# Interface substitutions in a minibinder against a DUF1667 domain-containing protein

The target is a DUF1667 domain-containing protein, possibly a single domain of it.

Target sequence: MNEATKKTLTCIVCPMGCQIEVTLDHDGKVTGITGNTCKRGYDYAQNEFTNPTRTLTSTVRIKSETDKLLPVRTAKPIPKPKLFEAMKVINEIDVTAPVKIGDVIRSDFMEPGVDLIAAKTIEK

Starting binder sequence: SDEELLEVIAEIASKMSPEDSKQLNKYLLAVLTGEMSAEKLKEIAKKNADNPEEFIKEADKALES

Co-folded model of the target and the binder:
Amino acid sequence: MNEATKKTLTCIVCPMGCQIEVTLDHDGKVTGITGNTCKRGYDYAQNEFTNPTRTLTSTVRIKSETDKLLPVRTAKPIPKPKLFEAMKVINEIDVTAPVKIGDVIRSDFMEPGVDLIAAKTIEK
Amino acid sequence: SDEELLEVIAEIASKMSPEDSKQLNKYLLAVLTGEMSAEKLKEIAKKNADNPEEFIKEADKALES
Repeated sequence: MNEATKKTLTCIVCPMGCQIEVTLDHDGKVTGITGNTCKRGYDYAQNEFTNPTRTLTSTVRIKSETDKLLPVRTAKPIPKPKLFEAMKVINEIDVTAPVKIGDVIRSDFMEPGVDLIAAKTIEK
Repeated sequence: SDEELLEVIAEIASKMSPEDSKQLNKYLLAVLTGEMSAEKLKEIAKKNADNPEEFIKEADKALES
């Protein structure tokens, strides 16, 4: 009745590189972790499967001849718990045309190495 | 999909005023957190593509349900 899925990952928190087996139930919840030799490896494996992320899609205000709002998105997914703070920051952003799709609006947005980028080109 | 949502949002955003930015972002946040379905928001946006005031009214109503 309950179907378990097993996934394997290599632990990166120490030089040993343990092969950790993670058991997930049919809802995607972690129900077992084996193969770790330390607590840090256990926590690493658990967090890897329980920290949902989302690509944030939003808008910022733009000063332009043609548009009032610029669609933006994060270039990579960010942790779900950071979405509320991210949106608060976004609501205070103003940009000025021109912008091109892919232009970086903010670097290191909520996460190191994750850019908030323009999702539309607005020429003027 | 994320691309489809972005396309629909770009269309309605082109009709909105700067003062409506926070309201639109409220609905987008609701979709990202699961409080409103992306399908529902896209449906409301397509229905009201030329009428931002009506879009906001219907989206607020959907979020309250």

Every structure and binding outcome described here comes from computational prediction, not from measurement.

## The second helix and its surroundings

The first mutant combines P18->R, N25->S and L32->S. Binder P18 rests against target R61 and K68. Binder N25 hydrogen-bonds to target S58, T59 and N91 and touches M87, while binder L32 meets target L56 and L83 and bonds through its backbone to R54. Predicted affinity is far lower. No reliable binding geometry emerges, perhaps because contacts are disturbed all along the helix.

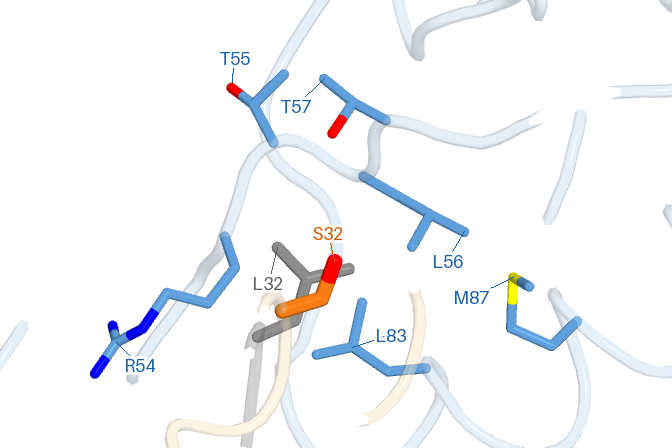
L32->S near target R54, L56 and L83, with the old side chain in gray, the new one in orange and target residues in blue. Dashes in these pictures mark polar contacts in a single prediction; the description keeps to bonds found in a majority of the models.

S21->K and K42->L replace a serine that grazes target T59, R61, L69 and N91 and a third-helix lysine with no lasting target contact. The pair is predicted to be very harmful. The binder's placement becomes uncertain, and repulsion between binder K21 and target R61 is one possible cause.

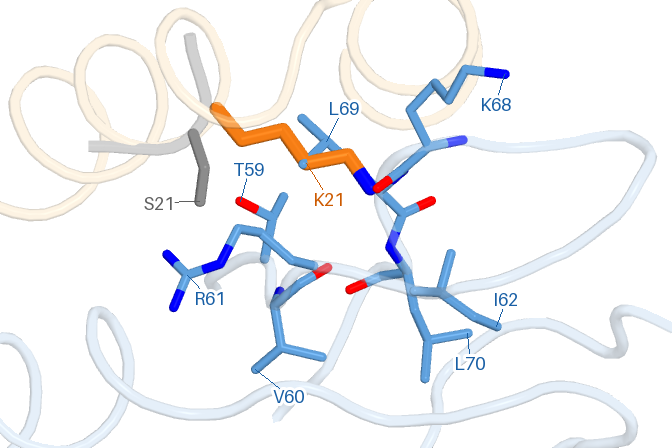
S21->K, overlaid on the earlier pose, beside target T59, R61 and L69.

## The first helix

L6->V shortens a leucine lying against target T57 and A119, and A13->Y enlarges an alanine against target L69. Together they give much lower predicted affinity. Binder V6 contacts target T57 and S58, but binder Y13 only brushes target L69, suggesting that the ring fits poorly where a methyl group sat.

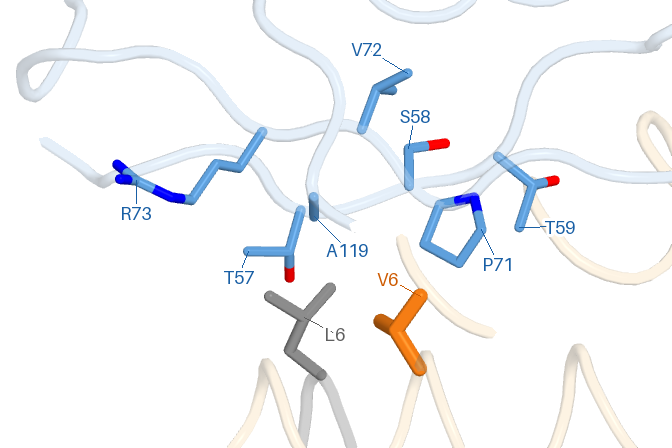
L6->V near target T57, S58 and A119.

## The polar center and its flanks

The next mutant carries S21->E, N25->Q and L32->F, altering the serine near target R61, the asparagine bonded to target S58, T59 and N91, and the leucine on target L56 and L83. It is predicted to be strongly harmful, and no dependable complex forms in the model. Glutamine keeps the amide and phenylalanine stays hydrophobic, so shape may matter, although the added charge could also be responsible.

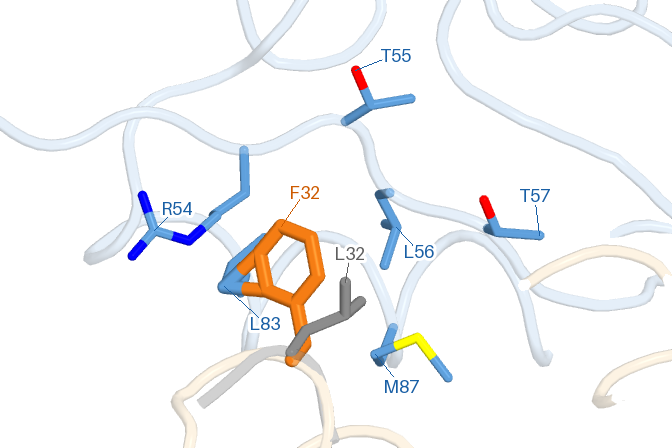
L32->F near target L56, L83 and M87.

M16->E, P18->D and N25->M replace the loop methionine on target L69, the proline on target R61 and K68, and the central asparagine. Predicted affinity is far lower, with the binding mode unresolved. Methionine cannot reproduce the amide's hydrogen bonds, and the two acids probably suit the packing sites poorly.

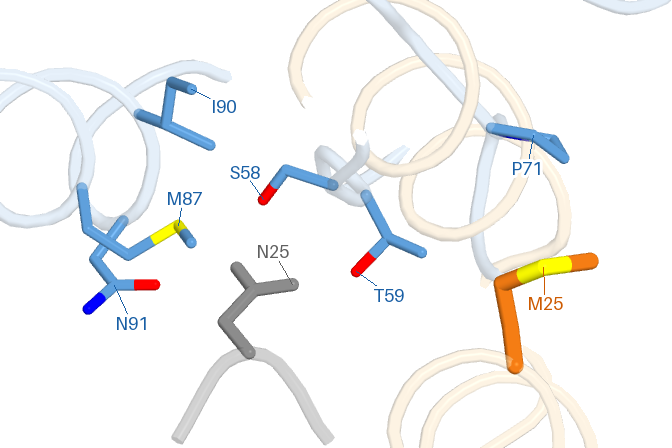
N25->M, overlaid on the earlier pose, among target S58, T59 and N91.

N25->Y is paired with T33->L, changing the same asparagine and a threonine that touches target F84. This combination is predicted to be very harmful. The binder has no clear docking position, plausibly because tyrosine is too bulky for the asparagine's polar site.

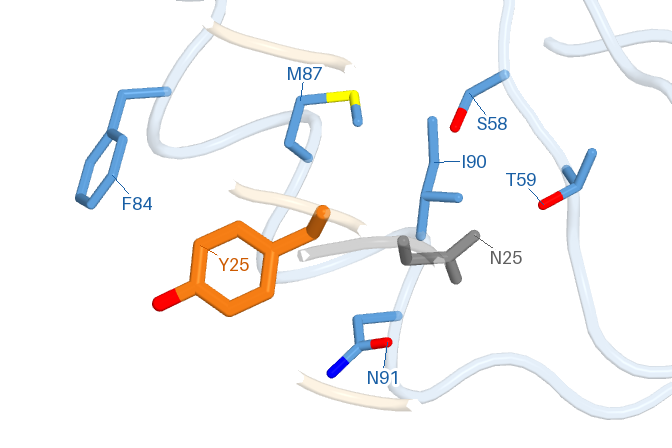
N25->Y near target S58, T59, M87 and N91.

## Both helices along the target strands

Still on the starting design, L6->D and L24->F replace one leucine on target T57 and A119 and another on target T59. Predicted affinity is higher, and this mutant becomes the best design so far. Binder D6 forms a salt bridge with target R73, while binder F24 keeps the contact with target T59.

Elsewhere, binder L5 and I9 gain packing against target T57 and P71, respectively, and binder S21 hydrogen-bonds to target R61, although binder L32 loses target L83. The charge pair and a small reseating of the helices may both contribute. Both substitutions are carried forward.

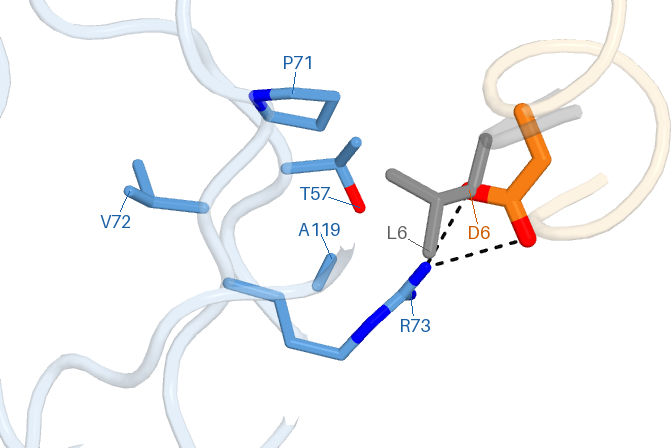
L6->D near target T57, R73 and A119.

On this background, N25->Y is combined with T33->V, at the central asparagine and a threonine now only skimming target K80, L83 and F84. The pair is predicted to be severely harmful. The complex is poorly defined, which again suggests that tyrosine cannot stand in for the amide.

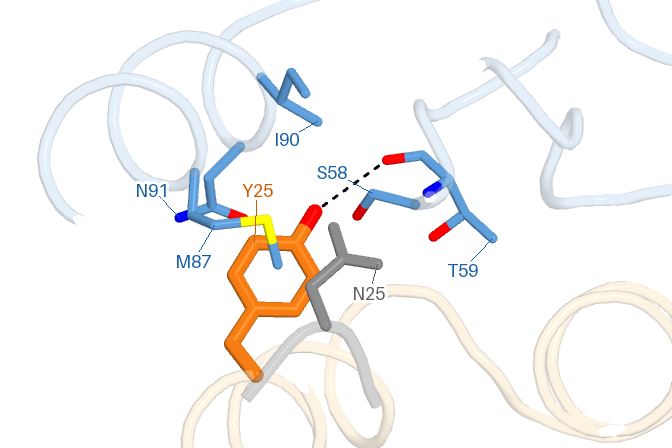
N25->Y beside target S58, T59, I90 and N91.

D2->Y, L29->I and L32->Y alter an aspartate grazing target T55, a leucine on target L83, F84 and M87, and a leucine on target L56. Predicted affinity is much lower, and no trustworthy pose is found. Branching near the backbone or a large polar ring may fit this hydrophobic patch less well than leucine.

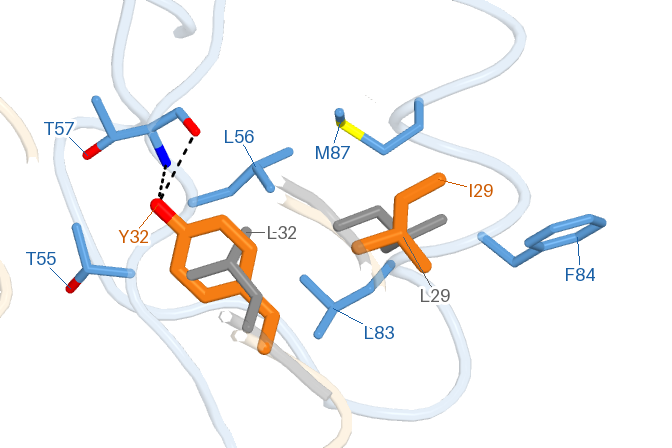
L32->Y and L29->I near target L56, L83, F84 and M87.

In the mutant with A13->W and L28->Q, the replaced residues lie against target L69 and S58, respectively. The substitutions are predicted to be very harmful and leave the binder's position uncertain. Crowding by tryptophan and loss of the leucine's nonpolar surface are both plausible causes.

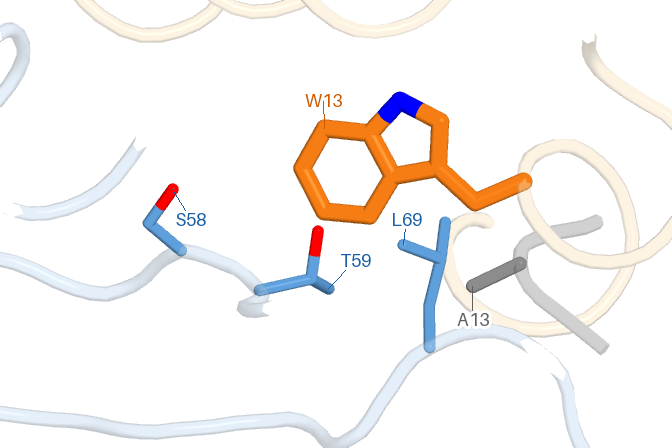
A13->W near target S58, T59 and L69.

## The binder's amino-terminal end

D2->E lengthens the acid near target T55, while D6->L restores leucine in place of the partner of target R73. The exchange is predicted to be harmless, with about the same affinity, and is not retained. Binder E2 takes over the salt bridge, and binder L6 returns to target T57. An acid at either position can apparently serve that arginine.

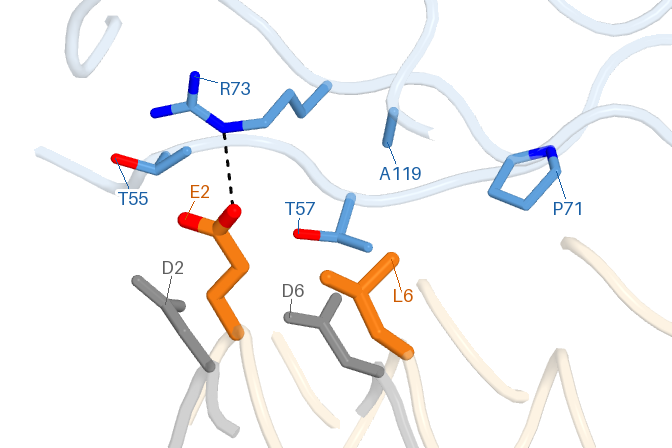
D2->E and D6->L near target T55, T57 and R73.

## The second helix from polar center to hydrophobic patch

K22->T replaces a lysine that touches target N91 and pairs with target E92, and N25->T replaces the asparagine bonded to target S58, T59 and N91. Predicted affinity is far lower than for the best design so far. No reliable interface is modelled; threonine may be too short to maintain either set of polar contacts.

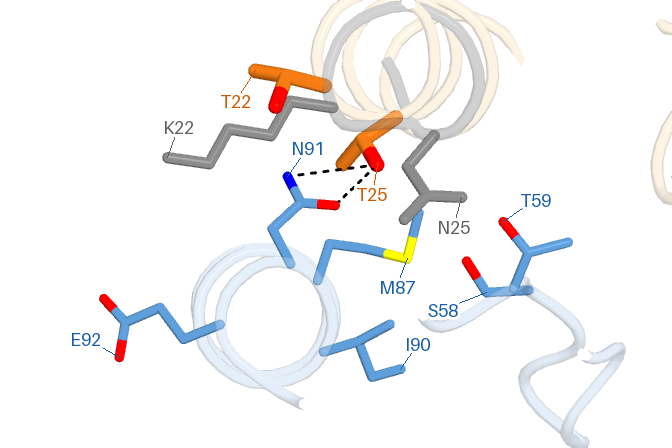
N25->T and K22->T near target S58, T59, N91 and E92.

D2->E, S21->M and F24->Y change the acid near target T55, the serine bonded to target R61 and the ring on target T59. The set is predicted to be harmful. Binder M21 lies against target V60, R61, L69 and N91, but binder E2 and Y24 make no persistent target contact, and first-helix packing shifts. The added packing seemingly fails to offset the lost hydrogen bond and ring contact.

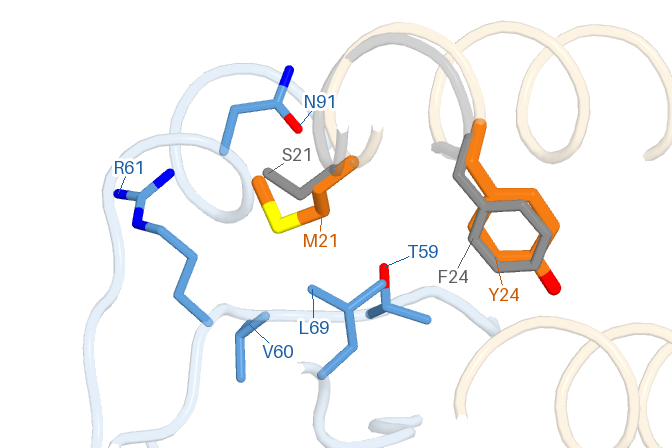
S21->M and F24->Y near target T59, V60, R61 and L69.

N25->K, L28->K and L29->Y replace the central asparagine, the leucine on target S58 and the leucine on target L83, F84 and M87. Much lower predicted affinity results, without a well-defined complex. Burying two positive charges in the middle of the interface is likely to be costly.

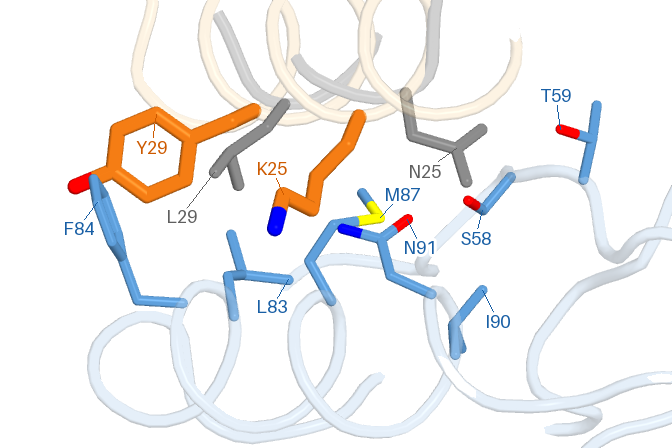
N25->K and L29->Y, overlaid on the earlier pose, near target T59, F84 and M87.

Binder I9 contacts target T59 and P71, binder L28 target S58, and binder L32 target L56. Making all three polar through I9->H, L28->T and L32->E is predicted to be highly harmful. The binder cannot be placed reliably, probably because so much hydrophobic surface is removed.

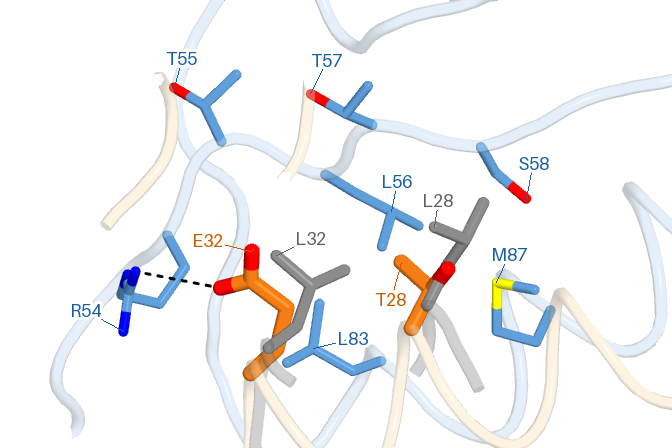
L32->E and L28->T near target L56, S58 and L83.

M16->Y, S21->A and L28->M affect residues that contact target L69, R61 and S58, respectively. Predicted affinity is far lower. Binder Y16 only grazes target K68, binder A21 touches target R61 without a hydrogen bond, and binder M28 shifts to target T57. Several small losses of fit may add up.

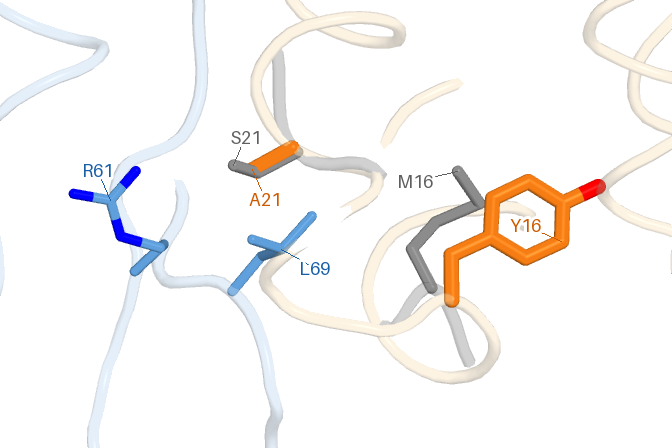
S21->A and M16->Y beside target R61 and L69.

S14->N, N25->D and L29->F change a serine in slight contact with target D67, the central asparagine and the leucine on target L83, F84 and M87. These are predicted to be very harmful, leaving the pose undetermined. Aspartate matches asparagine in size but lacks its side-chain hydrogen-bond donor, which may matter alongside the bulk of phenylalanine.

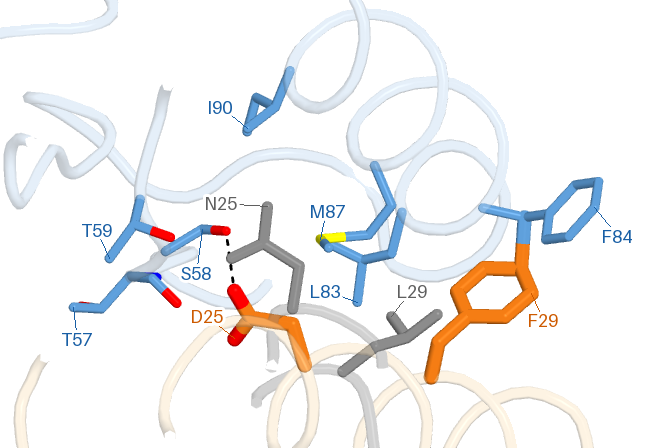
N25->D and L29->F near target S58, T59, F84 and M87.

## Around target R61

S21->Q and F24->L replace the serine bonded to target R61 and the ring on target T59, while I56->F alters a fourth-helix residue with no stable target contact. The combination is predicted to be very helpful and becomes the best design so far, with all three substitutions carried forward.

Binder Q21 hydrogen-bonds to both target R61 and the backbone of target T59, and rests against target L69. Binder L24 makes only light contact, and binder F56 has no steady partner on the target. Binder L32 regains target L83, whereas binder L5 and I9 lose target T57 and P71, and binder K22 loses its salt bridge. Glutamine's longer polar reach is a likely source of the gain, but it is not tested alone, and the contacts cannot explain any effect of binder F56.

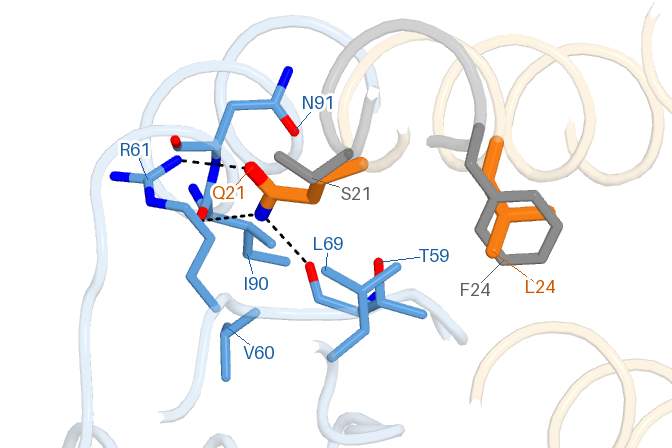
S21->Q and F24->L near target T59, R61 and L69.

P18->E replaces the proline on target R61 and K68, while L24->F and F56->I revert two positions with little or no target contact. Predicted affinity is lower. Binder E18 forms a salt bridge with target R61 but also approaches the like-charged target D94; binder F24 regains target T59, and binder I56 stays off the interface. Repulsion or loss of proline's rigidity may outweigh the new charge pair, though the reversions could contribute.

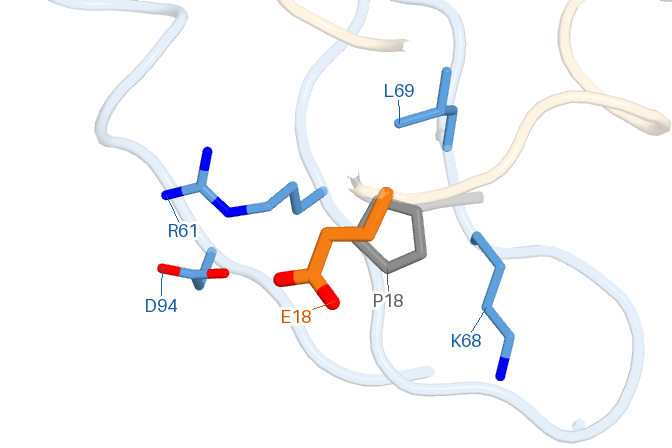
P18->E near target R61, K68 and D94.

## The whole interface

The best design overall differs from the start by L6->D, S21->Q and I56->F. Its predicted affinity is far higher, and its interface is modelled with confidence.

Final binder sequence: SDEELDEVIAEIASKMSPEDQKQLNKYLLAVLTGEMSAEKLKEIAKKNADNPEEFFKEADKALES

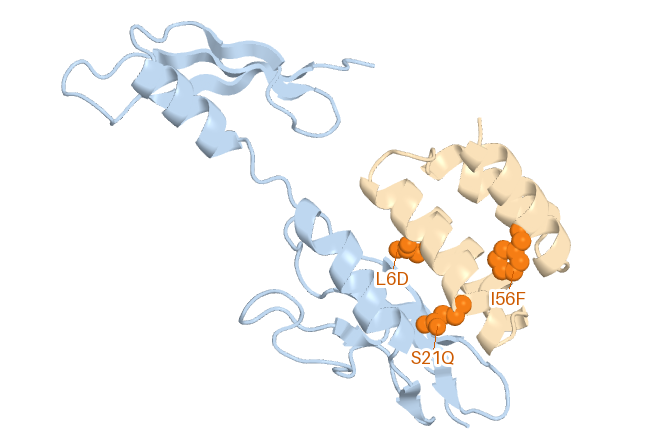
The final complex, with the target in pale blue, the binder in pale orange and side chains that differ from the start as orange spheres.

The predictions favor a second helix with a polar center and a hydrophobic end. At the center, binder Q21 reaches target R61 and the T59 backbone, while binder N25 bonds to target S58, T59 and N91. Beyond these amides, leucines are preferred: binder L28 against target S58, binder L29 against target L83, F84 and M87, and binder L32 against target L56 and L83. Binder M16, P18 and K22 add packing around target L69, R61, K68 and N91. An acid at binder position 2 or 6 can pair with target R73, although that bridge is not among the final design's main contacts.

Because every mutant carries several substitutions, preferences at single positions remain inferences. With that limit, the predictions favor keeping binder N25 and the leucines at 28, 29 and 32, since every mutant that alters one has far lower predicted affinity. They also argue against large aromatic rings at binder position 13, charged residues at 18, and charged or purely nonpolar side chains at 21, where a long, neutral hydrogen-bonding side chain fares best.